The site on this IPExxxVDY family protein from Bacteroidota poses a mixed chemical problem. Exposed strand backbone calls for hydrogen-bond partners, a hydrophobic chain end calls for cover, and charged side chains lie around both. The binder was a 126-residue nanobody, numbered here sequentially rather than by an antibody scheme.

Target: MKKVYKLAFEDFDAEEYSLIAIHSGLEAYRLAYFINRELNIRLEKCPKDVAYTVEQGKATFNRYIYEDEVNNAEWNLLENKDTALSTAADTTLFGSSGISVSIYLLPEYKNADYLLKVENAEGVDKAVQLLDGIQHIRAAYTIDTHRLRSKNNLIF

Starting design: QVQLVESGGGPVEAGGSLRLSCAASGRTLSEYNTAWFRQAPGKEREFLSVLSWNGRSSSIADSVKGRFTMSRDPAKITVYLQMNGLKPEDTAVYYCAAAERGIVFGSRPGRGYDDWGQGTQVTVSS

Predicted structure:
């Protein structure tokens, strides 16, 4: 039995995060406002969007961040979808032609409009409960991050 | 940009262990997310593990969970991949990658904003 595995693995486990899917038609700045009010946090627009390049094109996702230094926690509100022009499009006949493609930060959850990523997961059940009280949120629920195929997309 | 150099690959017998290193040249990785990928002959590049710039978040692929462990030195200039219980199907070129905060790793090096090393070969004999 190799204790080395368990010790090194436990180091990474100590830095867990929780992930909440949010279904809402609000624009990101409006959603951030309501989340801030209801959860008593201070999400602020990050000047730099989350950037993701795939074979089909480049996407950026709006990011609102709150750094809770007291609890050593970082909150991120993220758009899950961006529509990009395909880089494989033939432009010669039509000038600036392109086929629009949807690129998702978390493709397993295409129906989620937003993701709320929360480090130091204490209180995530409370956060979901409070989000459920916001009128313009149709659904909010936790995502089991241990089973995600795209979990590397959530490190930015 | 950061320049990355992998080392520590080589031949190993099944059941054995290797520790890969990835050294940053000229600057620290304190503002970089770092990741390990591999590419077996005839296959697409496969994500293995990622560590956030601040060390608070990490992820590891199910295919290697419990066998591979990613870590970073305190000076934040070297990341490691400890590989235990190696199997012949782990034979691949292993790549280290770094991306500034806010950049998600792409599936391929090239036009993205992430930096990649040249790779180190791991060959696991049965």
């Amino acid at each position: 039995m190799k204790k080395v595995y368990k010790l090194a693995f436990e180091d990474f486990d100590a830095e867990e995060y929780s992930l909440i899917a949010i279904h809402s038609g609000l624009e990101a700045y409006r959603l951030a406002y309501f989340i801030n009010r209801e959860l008593n946090i201070r999400l602020e627009k990050c000047p730099k969007d989350v950037a993701y390049t795939v074979e089909q094109g480049k996407a950026t996702f709006n990011r609102y961040i709150y750094e809770d230094e007291v609890n050593n926690a970082e909150w991120n509100l993220l758009e899950n979808k961006d529509t990009a022009l395909s880089t494989a499009a033939d432009t010669t006949l039509f000038g600036s032609s392109g086929i629009s493609v949807s690129i998702y930060l978390l493709p397993e959850y295409k129906n989620a409009d937003y993701l709320l990523k929360v480090e130091n997961a204490e209180g995530v059940d409370k956060a979901v409960q409070l989000l459920d009280g916001i009128q313009h949120i149709r659904a909010a629920y936790t995502i089991d991050t241990h089973r995600l195929r795209s979990k590397n997309n959530l490190i930015f | 940009q950061v320049q990355l150099v992998e080392s520590g690959g080589g031949p190993v017998e099944a059941g054995g262990s290797l520790r890969l290193s990835c050294a940053a040249s000229g600057r620290t990785l304190s503002e970089y997310n770092t990741a390990w990928f591999r590419q077996a002959p005839g296959k697409e590049r496969e994500f293995l593990s990622v560590l956030s710039w601040n060390g608070r978040s990490s992820s590891i692929a199910d295919s290697v969970k419990g066998r591979f462990t990613m870590s970073r030195d305190p000076a934040k200039i070297t990341v490691y991949l400890q590989m235990n219980g190696l199997k012949p199907e782990d034979t691949a070129v292993y790549y280290c990658a770094a991306a500034e905060r806010g950049i998600v790793f792409g599936s391929r090096p090239g036009r993205g904003y992430d930096d990649w090393g040249q790779g180190t070969q791991v060959t696991v004999s049965s």

All structures and binding effects described here were computed, and none was measured.

## Round 1: Positions 33 and 51

The predicted consequence of Asn33→Tyr/Leu51→Ile was greatly weakened binding relative to the starting design. Asn33 in CDR1 had rested against target Ile155 and Phe156, and Leu51 in CDR2 against target Phe12. The variant had no reliable placement, so neither change could be blamed individually.

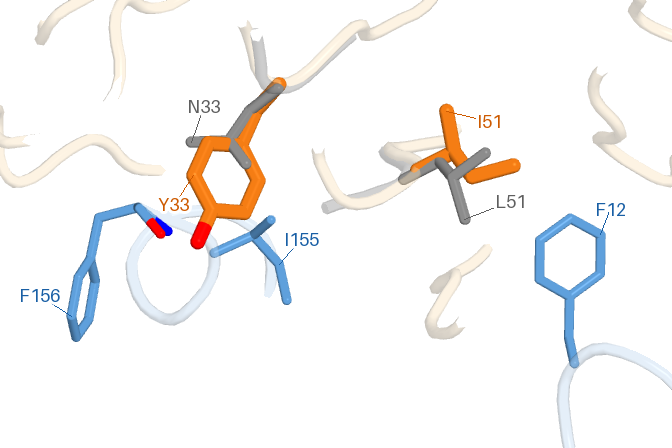
Asn33→Tyr/Leu51→Ile overlaid on the earlier pose near target Phe12, Ile155 and Phe156, with old side chains gray, new ones orange and target residues blue. These views use one predicted model apiece and draw its polar contacts as dashes; the description keeps to bonds found in a majority of the models.

## Round 2: Position 51

Upon Leu51→Phe, the complex was predicted to form far less readily. No dependable pose emerged. A rigid ring may not have fitted where leucine met target Phe12, or may have disturbed CDR2 itself.

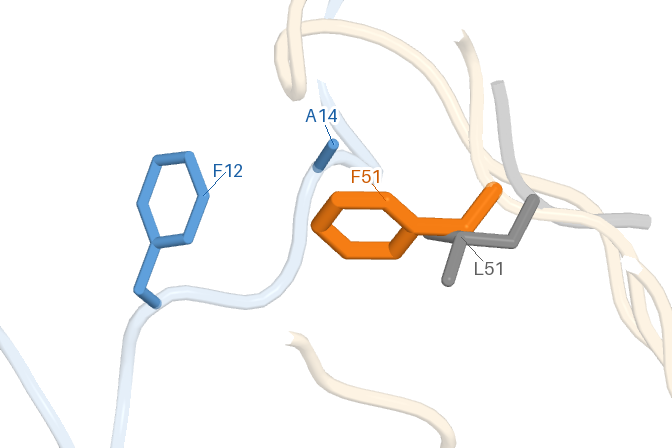
Leu51→Phe near target Phe12 and Ala14.

## Round 3: Positions 51 and 57

Against the starting design, Leu51→Met/Ser57→Asp lost heavily on predicted binding, and its pose was uncertain. Ser57 in CDR2 had grazed target Tyr17, Lys117, Glu119 and Ile155. Aspartate might have repelled Glu119, although losing Leu51 was common to all the variants up to this point.

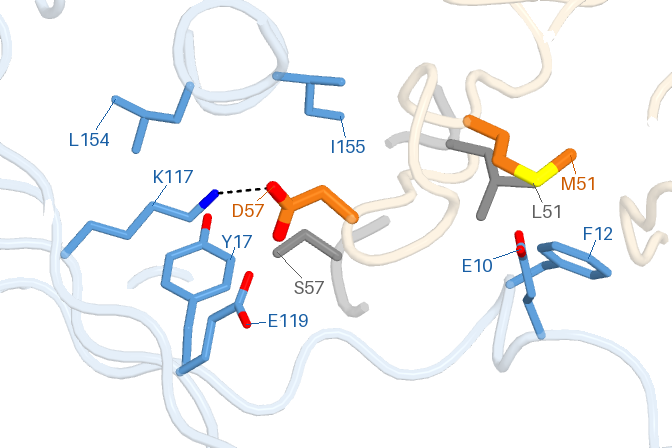
Leu51→Met/Ser57→Asp near target Phe12, Lys117 and Glu119.

## Round 4: Positions 104 and 107

Val104→Ala/Ser107→Gly yielded a binder predicted to grip the target more firmly, and it became the best design so far. In CDR3, Ala104 kept valine's backbone hydrogen bond with target Ala51 and its contact with Tyr52, but no longer reached Asn153. Neither residue at 107 touched the target steadily.

Elsewhere, binder Trp53 gained a hydrogen bond to the target's Phe156 backbone, and binder Lys65 a salt bridge with target Asp13. The smaller side chains perhaps let the binder settle better, though their effects were not separated.

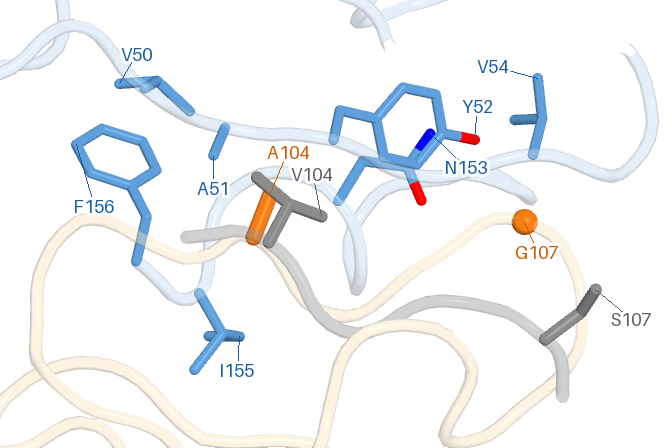
Val104→Ala/Ser107→Gly near target Ala51, Tyr52 and Asn153.

## Round 5: Position 107

The predicted effect of Gly107→Thr was much weaker binding. Glycine had made no steady contact, yet the variant could not be placed with confidence. Since serine had been tolerated, threonine's branching next to the backbone may have strained the loop.

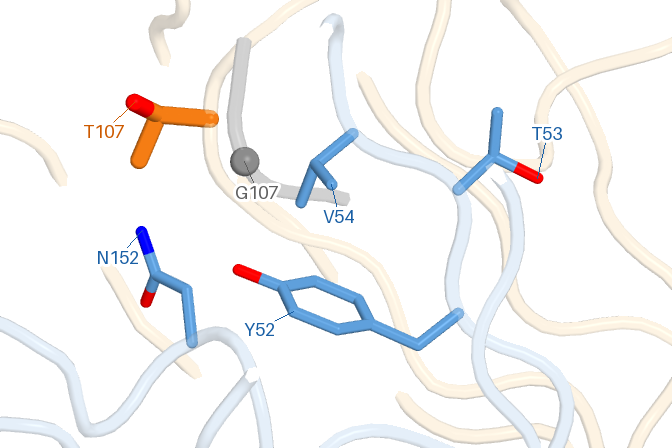
Gly107→Thr overlaid on the earlier pose near target Tyr52, Thr53 and Val54.

## Round 6: Positions 105 and 112

The Phe105→Tyr/Gly112→Ala variant was modelled to bind far less tightly than the best design so far. In CDR3, Tyr105 still met target Asn152 but lost phenylalanine's backbone hydrogen bond with Ile155, while Ala112 lost a faint contact with target Thr53. The Trp53 and Lys65 interactions from round 4 also vanished, and new contacts from binder Arg56 and Ser59 evidently did not compensate. Either change could have unseated the loop.

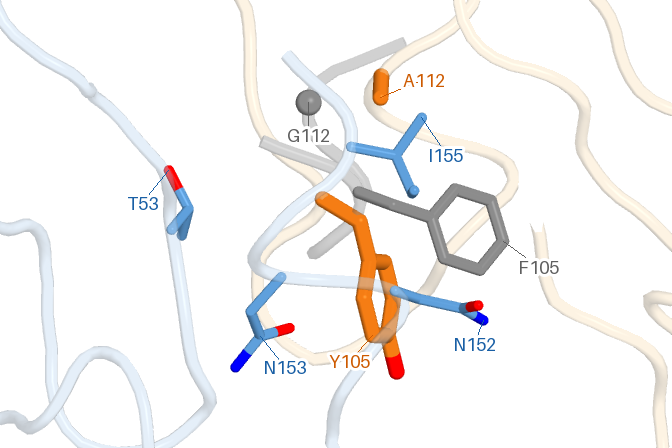
Phe105→Tyr/Gly112→Ala near target Thr53, Asn152 and Ile155.

## Round 7: Positions 55 and 102

Gly55→Val/Gly102→Val sharply weakened predicted binding. Val102 in CDR3 kept the backbone bond with target Ala51 and added contact with Lys48, while position 55 in CDR2 stayed peripheral. However, binder Trp53 lost its bond to target Phe156. Either valine may have restricted a backbone shape that glycine allowed.

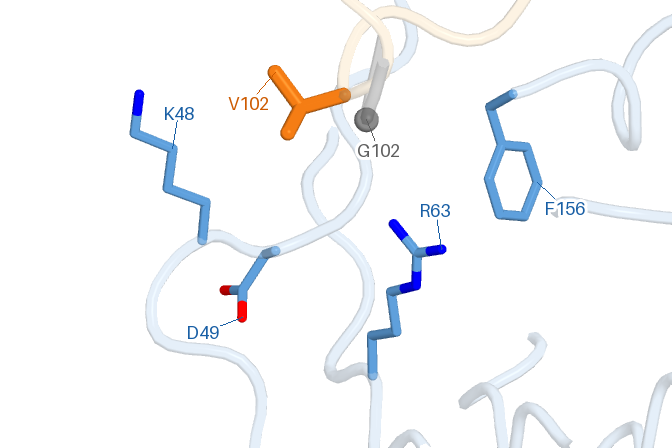
Gly102→Val near target Lys48, Asp49 and Arg63.

## Round 8: Position 58

With Ser58→Arg, the complex was expected to form about as readily as before. Serine in CDR2 had leaned on target Phe12, whereas arginine only brushed Asp13, Glu15 and Ile155. Its positive charge formed no salt bridge with those acids.

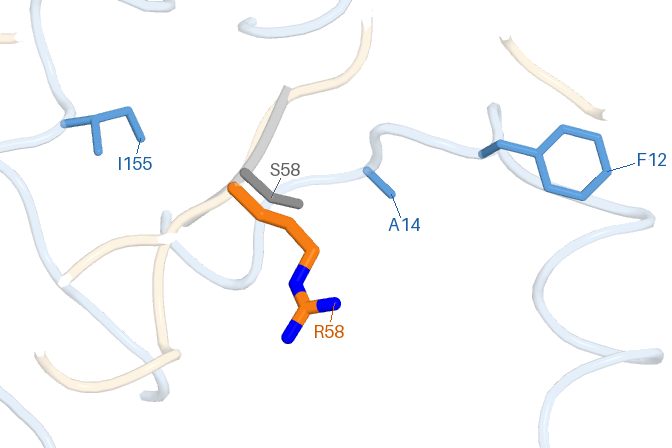
Ser58→Arg near target Phe12, Ala14 and Ile155.

## Round 9: Positions 107 and 111

Against the best design so far, Gly107→Tyr/Arg111→Gln roughly tied on computed binding. Tyr107 made a backbone hydrogen bond to target Asn153, showing that bulk could fit here. In CDR3, Gln111 reached only target Thr53, where arginine had also covered Val54 and Glu55. Binder Arg56 and Arg101 gained salt bridges with target Glu16 and Glu67, while framework Phe47 left target Asn152. Gains and losses may have cancelled.

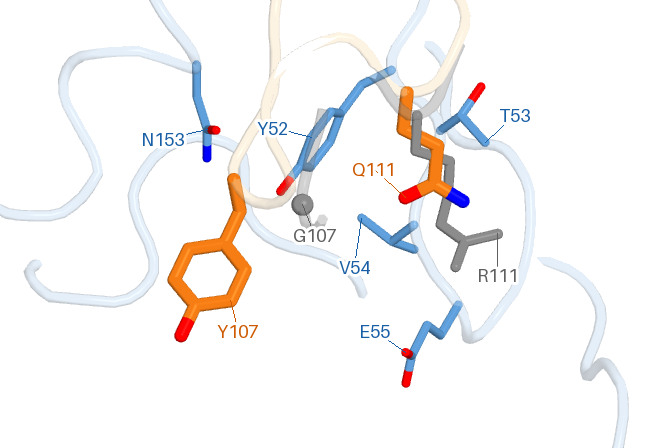
Gly107→Tyr/Arg111→Gln near target Thr53, Val54, Glu55 and Asn153.

## Round 10: Position 111

Arg111→Leu gave a binder with a firmer predicted grip and was carried forward. Leucine covered target Thr53, Val54 and Glu55 as arginine had, plausibly without the cost of shielding a charge from water. Binder Gly107 gained backbone hydrogen bonds to target Tyr52 and Asn153, although binder Phe47 lost contact with Asn152.

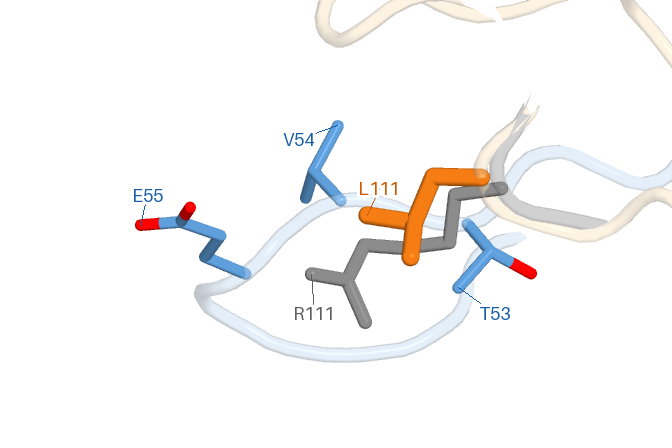
Arg111→Leu near target Thr53, Val54 and Glu55.

## Round 11: Position 55

Gly55→Ala was expected to make binding neither stronger nor weaker. Glycine had skimmed target Glu10 and Glu16, and alanine skimmed Phe12 instead. A methyl group apparently mattered little at this edge.

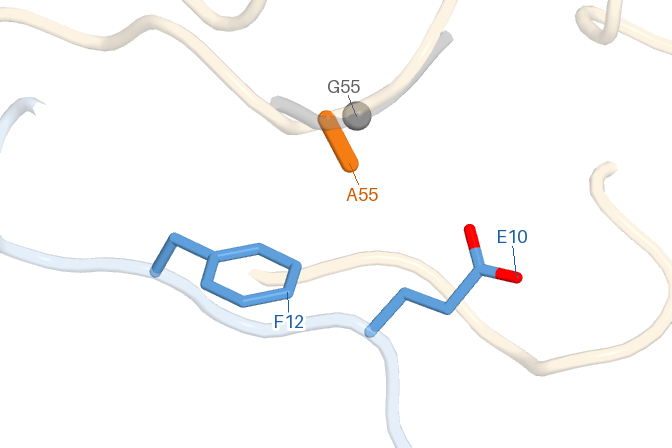
Gly55→Ala near target Glu10 and Phe12.

## Round 12: Position 104

The Ala104→Ser variant was computed to bind about as tightly as the best design so far. Serine retained the contacts with target Ala51 and Tyr52 and added a hydrogen bond to the Asn153 backbone. That bond perhaps only repaid the cost of taking a hydroxyl out of water.

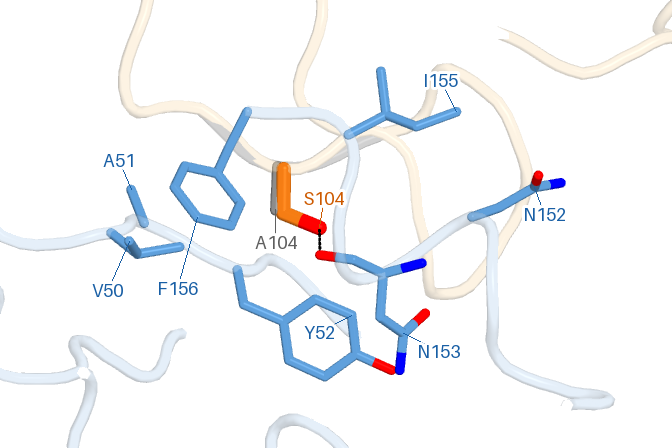
Ala104→Ser near target Ala51, Tyr52 and Asn153.

## Round 13: Positions 33 and 52

The modelled consequence of Asn33→Asp/Ser52→Gly was severely weakened binding, with no trustworthy pose. Asn33 had lain against target Phe156, and Ser52 in CDR2 had grazed Ile155. A negative charge may suit this hydrophobic chain end poorly, or glycine may have loosened CDR2.

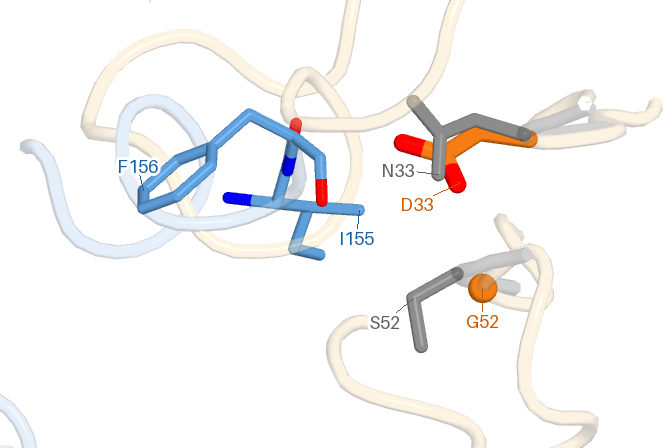
Asn33→Asp/Ser52→Gly overlaid on the earlier pose near target Ile155 and Phe156.

## Round 14: Positions 59 and 106

Upon Ser59→Gln/Gly106→Ser, the complex was predicted to form roughly as readily. Position 59 in CDR2 traded a hydrogen bond to target Asn152 for contact with Lys151, and position 106 in CDR3 remained marginal. Binder Gly107 lost its backbone bonds, so the contacts did not readily explain the tie.

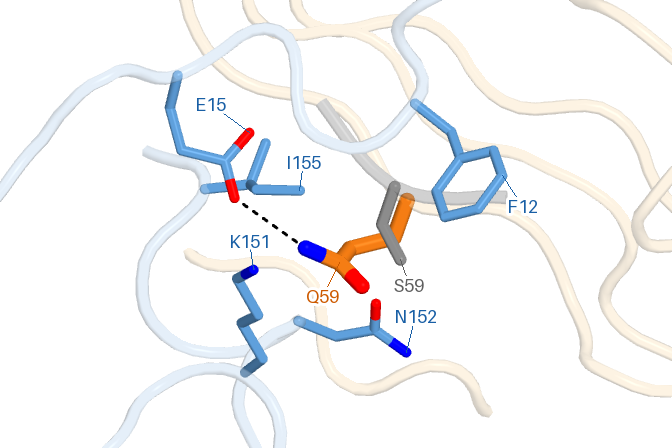
Ser59→Gln near target Lys151 and Asn152.

## Round 15: Positions 52 and 112

Ser52→Asn/Gly112→Met was predicted to lose to the best design so far by a wide margin. Asn52 hydrogen-bonded to target Glu119 and pressed against Ile155, while Met112 brushed Ile155 instead of Thr53. The binder shifted, breaking Ser57's hydrogen bond to target Lys117 and Gly107's bonds to Tyr52 and Asn153. Either larger side chain may have forced that move.

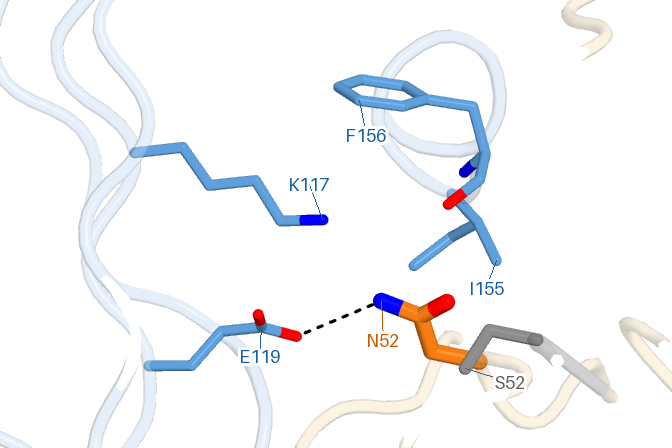
Ser52→Asn near target Lys117, Glu119 and Ile155.

## Round 16: Positions 55 and 58

Gly55→Gln/Ser58→Gly produced a binder expected to hold the target more firmly, and both changes were kept. Gln55 made no steady contact, Gly58 gave up serine's contact with target Phe12, and binder Ser57 lost its bond to target Lys117. The contacts did not explain the gain, which may have come from CDR2's shape.

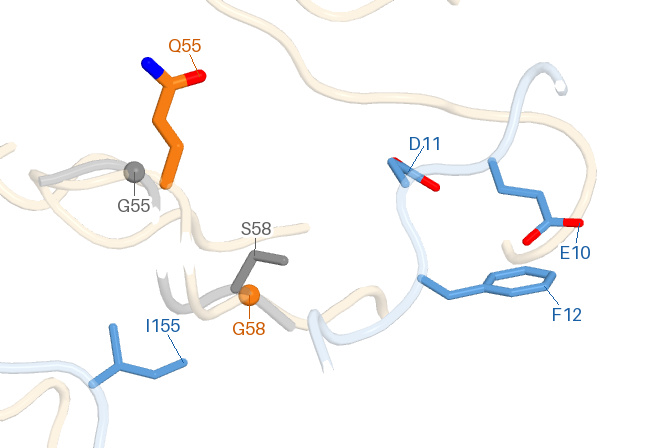
Gly55→Gln/Ser58→Gly near target Glu10, Phe12 and Ile155.

## What the predictions favor

The best design overall carried Gly55→Gln/Ser58→Gly/Val104→Ala/Ser107→Gly/Arg111→Leu. It had a confidently modelled interface and was predicted to bind far better than the start.

Final design: QVQLVESGGGPVEAGGSLRLSCAASGRTLSEYNTAWFRQAPGKEREFLSVLSWNQRSGSIADSVKGRFTMSRDPAKITVYLQMNGLKPEDTAVYYCAAAERGIAFGGRPGLGYDDWGQGTQVTVSS

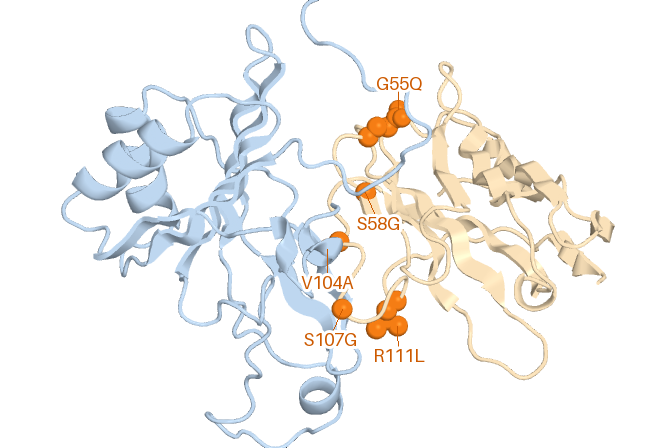
The final complex, with the target pale blue, the binder pale orange and side chains that differ from the start as orange spheres.

The predictions favor a CDR3 that hydrogen-bonds through its backbone: Gly102 and a small residue at 104 with target Ala51, Phe105 with Ile155, and Gly107 with Tyr52 and Asn153. Nonpolar Leu111 suits target Thr53 and Val54, while binder Asn33, Val50 and Trp53 hold the target's Ile155–Phe156 end. Complementary charges complete the interface, pairing binder Arg56 with target Glu119, Glu100 with Lys48, Arg101 with Glu67 and Glu74, and Arg108 with Glu55.

On the binder, the predictions argue against Phe51 and Thr107, each damaging alone. They also suggest keeping Asn33, Leu51, Ser52, Gly102, Phe105 and Gly112, mostly on evidence from paired changes. Positions 55 and 58 allow more variety, and an added contact is no guarantee of better predicted binding.